Researcher: An aspartate sits among the aromatic and aliphatic side chains of this site on aminopyrimidine aminohydrolase from Pseudomonadota.

The target sequence is MPSPFIDIIPENSLFGRLRANAPDVWQSYVDHEFVRKLGNGTLPQECFRHYLIQDYLFLIQFARAYALAVYKADDLAAMRQFSQTVSAILDMEMSLHLDFCKGWGLAESDIVSQPESRATVGYTRYVLEKGHQGDIIDLHVALMPCMVGYAEIANRLMAASDTKLEGNPYRAWIEMYASEDFQNVARAEITLLDALAEKRGGEARIADLTQTFAMASRLEADFWQMGIDLAK

The starting minibinder, with 77 residues and three helices, is SDLALLIAIAFFKALIFFFIALSFSSSFDDDDDDAGKDRKKILRRMMKDLRRAARDGDPESAARDLRKVMRFVRRRQ

A model of the two together, with the target as the first chain:
């Protein structure tokens, strides 16, 4: 029997309100063809490989976003915390490059040398522009669909009757993001956003932050579609 | 297989999301005391195990090792 759907996003949280204000674009992200094919095991390997290469290039730009978070942070404690995040991402990037060199040989090319797709450029540069133009909450609202969406995607797949875990090569991906350990990661990010909203949010900001959330969610759906289409 | 390797590599994104979330818990600090150095040593070994599982193309072991890292860092002594 399929698992019941678990929705970890509280309706009265800032994230919950933003999601409720942009339901169609959010749905296009978390229920995209790419993730449905992960769930039923039919996603072609080449589509997953293309997605993964672009996702690695996206994560390099995540380090820049968190450097911007250091600059925009409200106090020294937050500056220190975001600085540690930058260091963790950069150390992990170096480790991933060494691991690729040592044995996995993704096709015929070094991942770092691959060009960013238009979807990768669009999403990463939108996030950075929101952080440059706005304050810390604008940056974080642009970032949050990525992590929290993966947790919701995995919960949706675990509850979907057409998900086929047995014999599915993507089973480990689904179960990792559905694990309580990762679900708690997403819960922590939702709580973080509420804490930022106490300083930088308020009812006057909801309409503007909804626009940012909706565009970021659309760019996430476009990122999935880039994987489906093998788009450059 | 090649796909198993790709899936195992994909778990490094989950690890990055974890470190982002951790930055607001403040429990993963850079203490110079012996307890802090012991925690870093244990974490480095766990990260080595995770990388080995990913390199070997064993996504179930990589997911298990990643979850061990997440649980270890969340717990405070």
């Amino acid at each position: 029997m399929p698992s019941p759907f678990i929705d970890i996003i509280p309706e009265n949280s800032l994230f919950g309100r933003l999601r409720a204000n942009a339901p169609d674009v959010w749905q296009s992200y978390v229920d995209h063809e790419f993730v449905r094919k992960l769930g039923n095991g039919t996603l072609p390997q080449e589509c997953f490989r293309h997605y993964l290469i672009q996702d690695y290039l996206f994560l390099i730009q995540f380090a820049r976003a968190y450097a911007l978070a250091v600059y925009k942070a409200d106090d020294l404690a937050a500056m220190r915390q975001f600085s540690q995040t930058v260091s963790a991402i950069l150390d992990m990037e170096m480790s991933l490059h060494l691991d690729f060199c040592k044995g996995w040989g993704l096709a015929e090319s070094d991942i770092v040398s691959q060009p960013e797709s238009r979807a990768t450029v669009g999403y990463t540069r939108y996030v950075l522009e929101k952080g440059h133009q706005g304050d810390i909450i604008d940056l974080h609202v642009a970032l949050m669909p990525c992590m929290v969406g993966y947790a919701e995607i995995a919960n949706r797949l675990m509850a979907a009757s057409d998900t086929k875990l047995e014999g599915n090569p993507y089973r480990a991906w689904i179960e990792m993001y559905a694990s309580e350990d990762f679900q708690n990661v997403a819960r922590a990010e939702i709580t973080l956003l509420d804490a930022l909203a106490e300083k930088r949010g308020g009812e006057a900001r909801i309409a503007d932050l909804t626009q940012t959330f909706a565009m970021a969610s659309r760019l996430e759906a476009d990122f999935w579609q880039m994987g489906i289409d093998l788009a450059k | 297989s090649d796909l198993a390797l790709l899936i195992a590599i994909a778990f490094f994104k989950a690890l990055i999301f974890f470190f982002i979330a951790l930055s607001f818990s403040s429990s993963f600090d850079d203490d110079d005391d012996d307890a802090g150095k012991d925690r870093k040593k244990i974490l480095r070994r766990m990260m080595k195990d995770l990388r080995r599982a990913a390199r070997d193309g064993d996504p179930e072991s990589a997911a298990r090792d990643l979850r061990k890292v997440m649980r270890f860092v969340r717990r405070r002594q």

How do they meet?

Modeller: The binder's first helix supplies most of the interface, with its Lys13 paired to that aspartate, target Asp55. Every structure and effect on binding here is a model's prediction, presumably a reasonable guess, and none is measured.

Researcher: With the start as the baseline, what about swapping binder Ala14 to Gly, in the first helix?

Modeller: Predicted binding is much weaker. Alanine's methyl rests against target Tyr177 and Phe182, and the glycine candidate cannot be placed reliably. Glycine probably both removes that packing and loosens the helix.

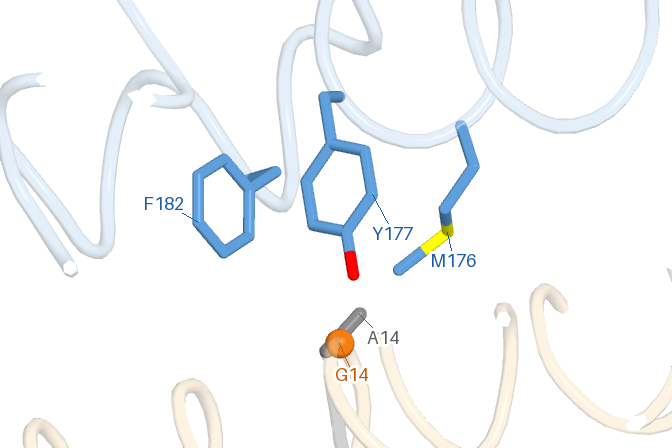
Binder Ala14 to Gly, with the old residue gray, the new one orange, and target Met176, Tyr177 and Phe182 blue. Dashes in these pictures mark polar contacts in a single prediction; the discussion ignores those that don't recur across predictions.

Researcher: And binder Lys40 to Arg, in the second helix?

Modeller: The modelled interface is essentially unchanged. Neither positive side chain keeps contact with the target. Binder Ser23 loses its hydrogen bond to target Thr85 at no evident cost, and the baseline keeps lysine.

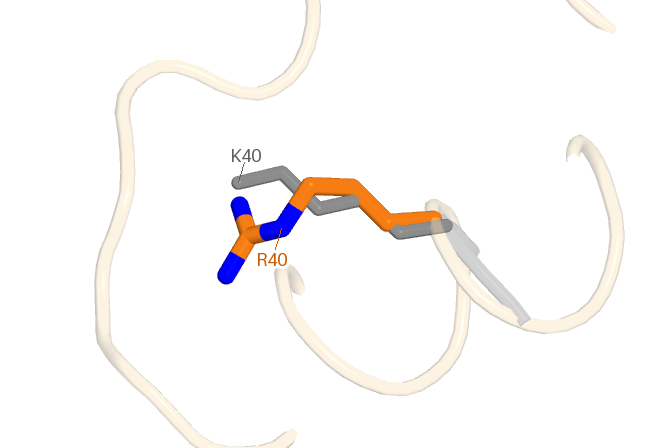
Binder Lys40 to Arg, with no target residue near enough to draw.

Researcher: What about binder Arg67 to Phe, in the third helix?

Modeller: The calculation disfavors it. Arginine lies against target Met176, Ser179 and Asp181, forming a salt bridge with the aspartate. Phenylalanine cannot pair with that charge, which may explain the loss, though the candidate's own placement is uncertain.

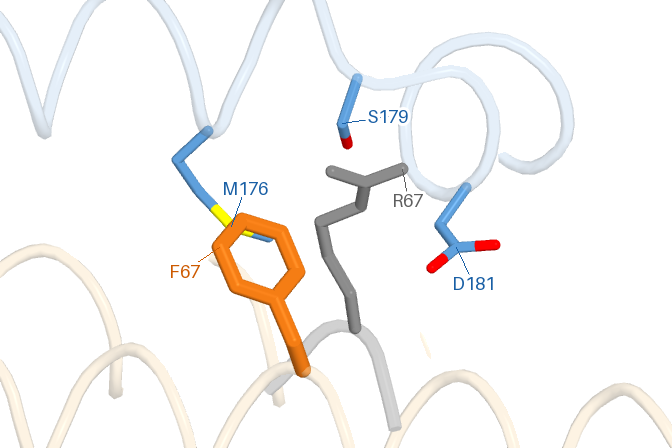
Binder Arg67 to Phe, beside target Met176, Ser179 and Asp181.

Researcher: Suppose the binder's first helix takes Phe11 to Ile and Leu15 to Met together.

Modeller: Predicted binding is weaker. Phe11 covers target Ala172, Trp173 and Met176, while Leu15 meets target Met92. The replacements have no dependable modelled contacts. Beta-branched isoleucine may suit the helix less well, but neither swap can be blamed alone.

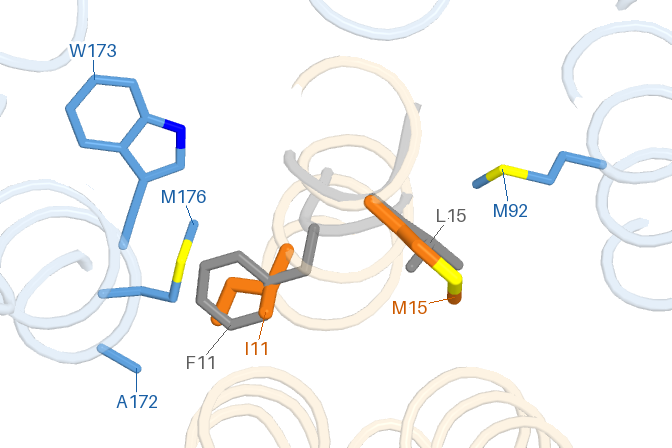
Binder Phe11 to Ile and Leu15 to Met, with target Met92, Ala172, Trp173 and Met176.

Researcher: How does binder Ile9 to Met fare, in the same helix?

Modeller: It is computed to be about neutral and is not kept. Isoleucine touches target Leu52, Phe100 and Trp104, whereas methionine reaches Leu96, Asp99 and Phe100. One patch of packing seems to substitute for another.

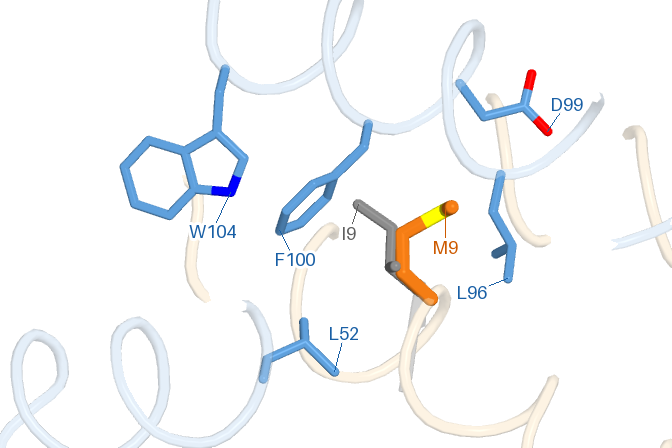
Binder Ile9 to Met, among target Leu52, Leu96, Asp99, Phe100 and Trp104.

Researcher: And binder Leu6 to Tyr, a turn earlier?

Modeller: Predicted binding hardly moves, so leucine stays. Tyrosine retains the contacts with target Phe48, Arg49 and Leu52, adds Trp104 and hydrogen bonds to Arg49. Losses elsewhere may offset this, as binder Ala10 leaves target Phe48 and binder Pro59 leaves target Ala172.

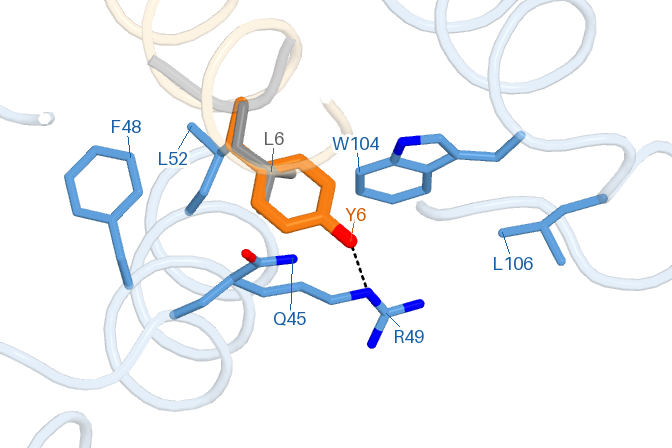
Binder Leu6 to Tyr, near target Phe48, Arg49, Leu52 and Trp104.

Researcher: What of binder Phe18 to Leu in the first helix, with Gly57 to Ile in a loop?

Modeller: The pair is computed to be strongly unfavorable. Phe18 leans on target Val185, Gly57 has no lasting target contact, and the candidate finds no trustworthy pose. Isoleucine may strain a turn that needs glycine's flexibility, but the two effects are not separated.

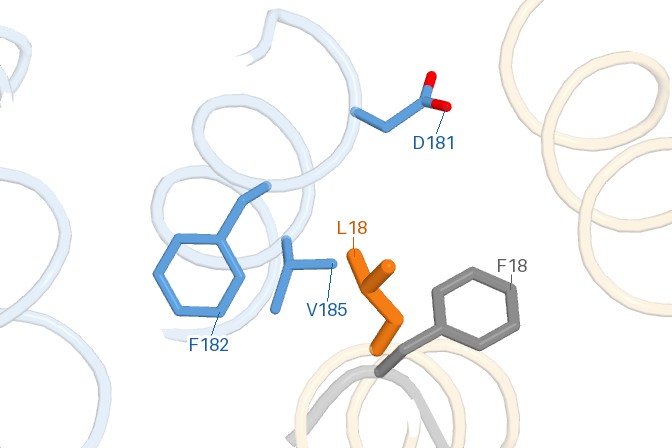
Binder Phe18 to Leu, with target Asp181, Phe182 and Val185.

Researcher: What happens with binder Leu3 to His, where the first helix begins?

Modeller: The modelled interface deteriorates sharply. Leucine nestles against target Gln45, Pro169 and Tyr170, and with histidine the binder's position becomes uncertain. A polar imidazole is probably a poor partner for those proline and tyrosine rings.

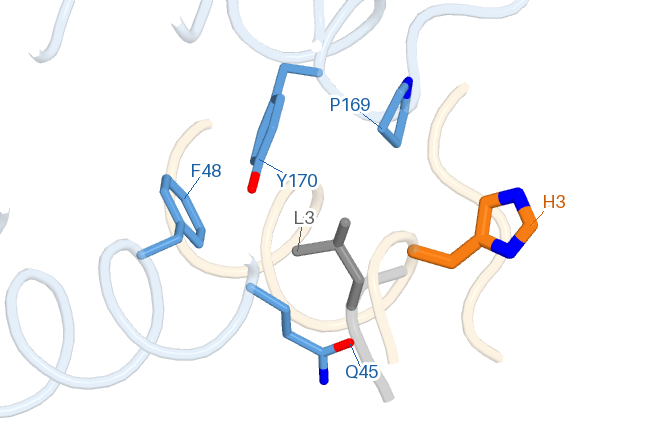
Binder Leu3 to His, overlaid on the baseline pose beside target Gln45, Phe48, Pro169 and Tyr170.

Researcher: And binder Phe18 to Ala, alone?

Modeller: Predicted binding is stronger, and this candidate becomes the baseline. Alanine only grazes target Val185, where the ring rested. Binder Ile7, Ile16 and Phe24 gain contacts with target Trp173, Phe62 and Gln81 respectively, although some other contacts disappear. Less bulk may let the helix settle better.

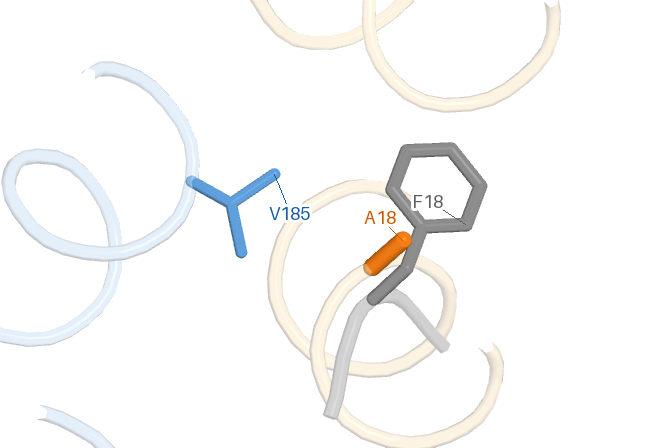
Binder Phe18 to Ala, next to target Val185.

Researcher: How about binder Asp2 to Lys, just before the first helix?

Modeller: That swap is disfavored by the calculation. Aspartate merely brushes target Gln45, and lysine brushes Gln45 and Trp104. With both gains and losses elsewhere, the contacts give no clear explanation. A negative charge generally suits the start of a helix better, which may matter here.

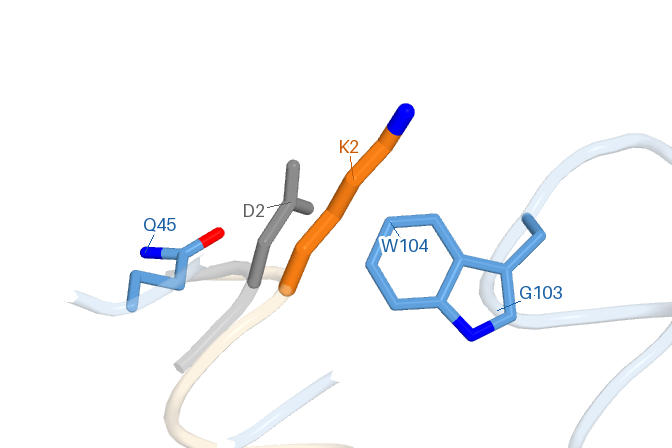
Binder Asp2 to Lys, near target Gln45, Gly103 and Trp104.

Researcher: What about binder Phe12 to Leu in the first helix, plus Arg75 to Glu in the third?

Modeller: The modelled interface deteriorates. Phe12 touches target Met92 and Leu96, but leucine keeps only Leu96. Arg75 meets target Asn184 and lies near the like charge of target Arg187, yet glutamate forms no stable contact. Lost packing may outweigh any relief of repulsion, though each swap's share is unknown.

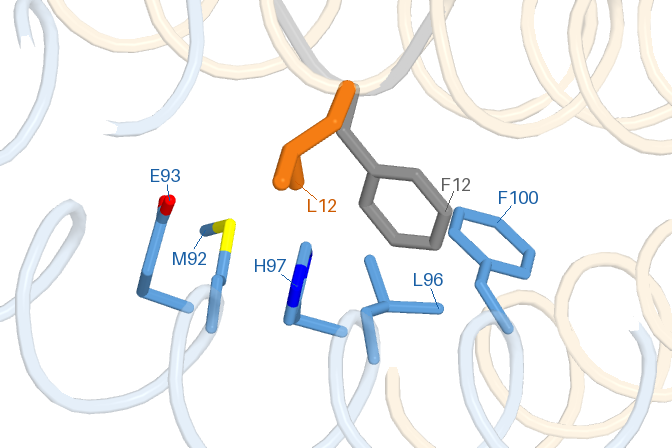
Binder Phe12 to Leu, with target Met92, Leu96 and Phe100.

Researcher: And binder Leu5 to Thr with Lys13 to Val, both in the first helix?

Modeller: Together they make predicted binding far weaker. In this baseline Leu5 has no persistent target contact, while Lys13 forms a salt bridge to target Asp55 and a hydrogen bond to target Tyr150. The candidate has no reliable placement. Valine can make neither bond, which is the likely cause, but threonine may contribute.

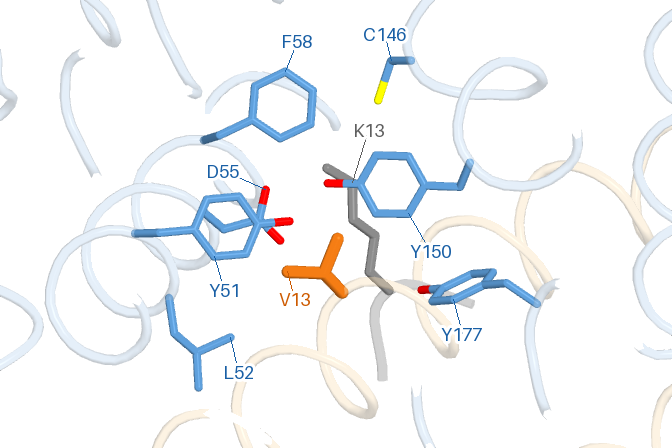
Binder Lys13 to Val, overlaid on the baseline pose near target Asp55, Tyr150 and Tyr177.

Researcher: What does binder Ala54 to Ile do, in the second helix?

Modeller: The calculation favors it strongly, so it joins Ala18 in the baseline. Neither residue holds a steady target contact in this comparison, so direct contacts do not explain the gain. Binder Phe19 and Ala21 regain target Met92 and Glu189 respectively, while other contacts lapse. The larger side chain might brace the binder's own helices.

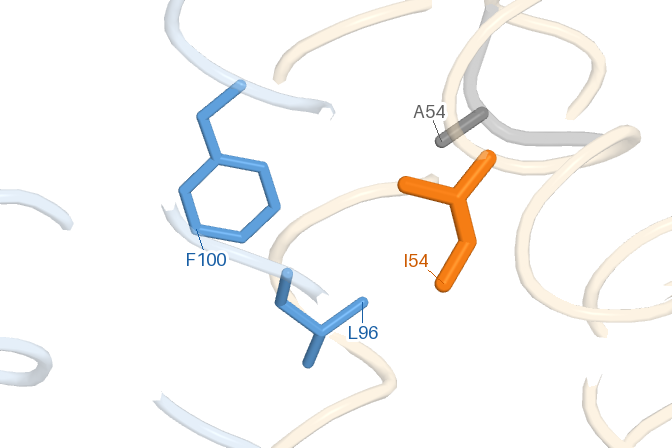
Binder Ala54 to Ile, with target Leu96 and Phe100.

Researcher: How does binder Lys40 to Arg fare on this baseline?

Modeller: Predicted binding is again about the same. Neither residue engages the target consistently, the charge is preserved, and lysine remains.

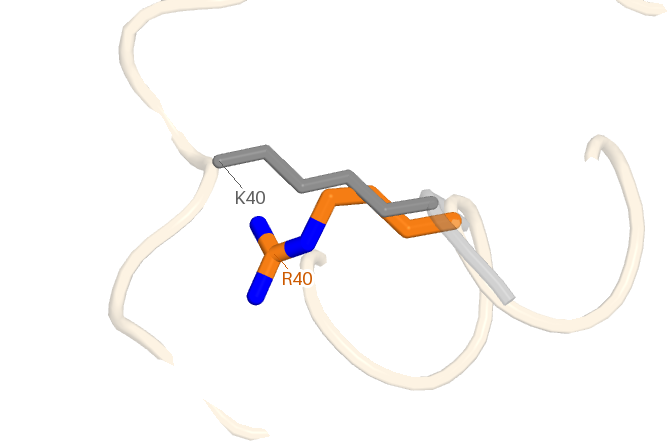
Binder Lys40 to Arg, with no target residue within drawing range.

Researcher: And binder Phe11 to Met with Phe17 to Ile, in the first helix?

Modeller: The modelled interface improves, and both swaps are kept. Met11 retains target Ala172 and Met176 but gives up Trp173. Ile17 retains target Met147 and Phe182 but gives up Phe62 and Cys146. Meanwhile binder Ile7, Ala10 and Ala18 gain target Pro169, Leu52 and Val185 respectively, with some packing lost elsewhere. Smaller hydrophobic side chains may let the helix reseat, though the credit belongs to the pair.

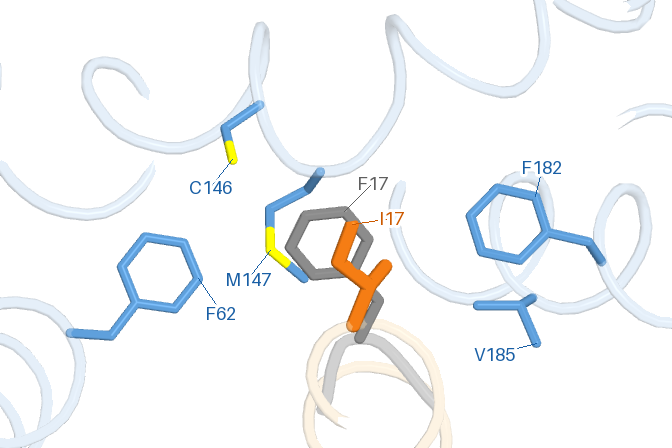
Binder Phe17 to Ile, among target Phe62, Cys146, Met147, Phe182 and Val185.

Researcher: Which design comes out best overall?

Modeller: The one carrying Phe11 to Met, Phe17 to Ile, Phe18 to Ala and Ala54 to Ile. Its predicted binding is much stronger than the start's, and its interface is modelled with confidence.

Its sequence is SDLALLIAIAMFKALIIAFIALSFSSSFDDDDDDAGKDRKKILRRMMKDLRRAIRDGDPESAARDLRKVMRFVRRRQ

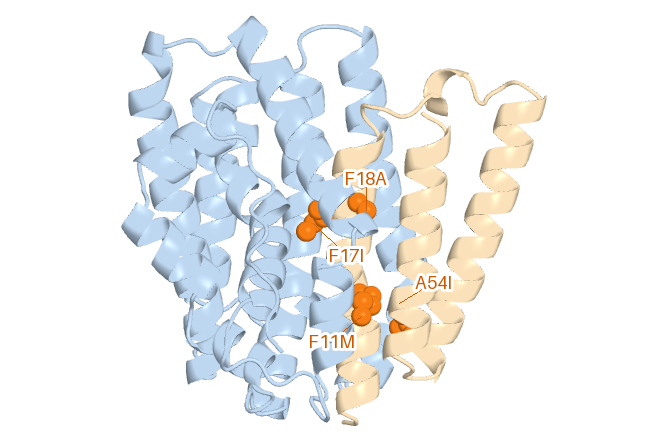
The final complex, with the target pale blue, the binder pale orange and side chains that differ from the start as orange spheres.

Researcher: So what does this target want from a binder?

Modeller: The predictions favor a mostly hydrophobic helix with a lysine at position 13 facing target Asp55. Along it, binder Leu3 meets target Pro169 and Tyr170, binder Ala14 fits against target Tyr177 and Phe182, and binder Phe12, Ile16 and Ile20 cover the region around target Leu59, Phe62 and Met92. At the edges, binder Arg55 pairs with target Asp99, and binder Arg67 and Arg71 flank target Asp181.

More bulk is not always favored. In the binder, the calculation prefers alanine to phenylalanine at 18, and Met11 with Ile17 to two aromatic rings, while tolerating tyrosine at 6 and methionine at 9. It does favor the larger isoleucine at 54, which touches target Leu96 in the final model.

The predictions argue against glycine at 14, histidine at 3, lysine at 2 and phenylalanine at 67. Replacing binder Lys13, Phe12 or Gly57 also looks risky, though that evidence comes only from paired swaps.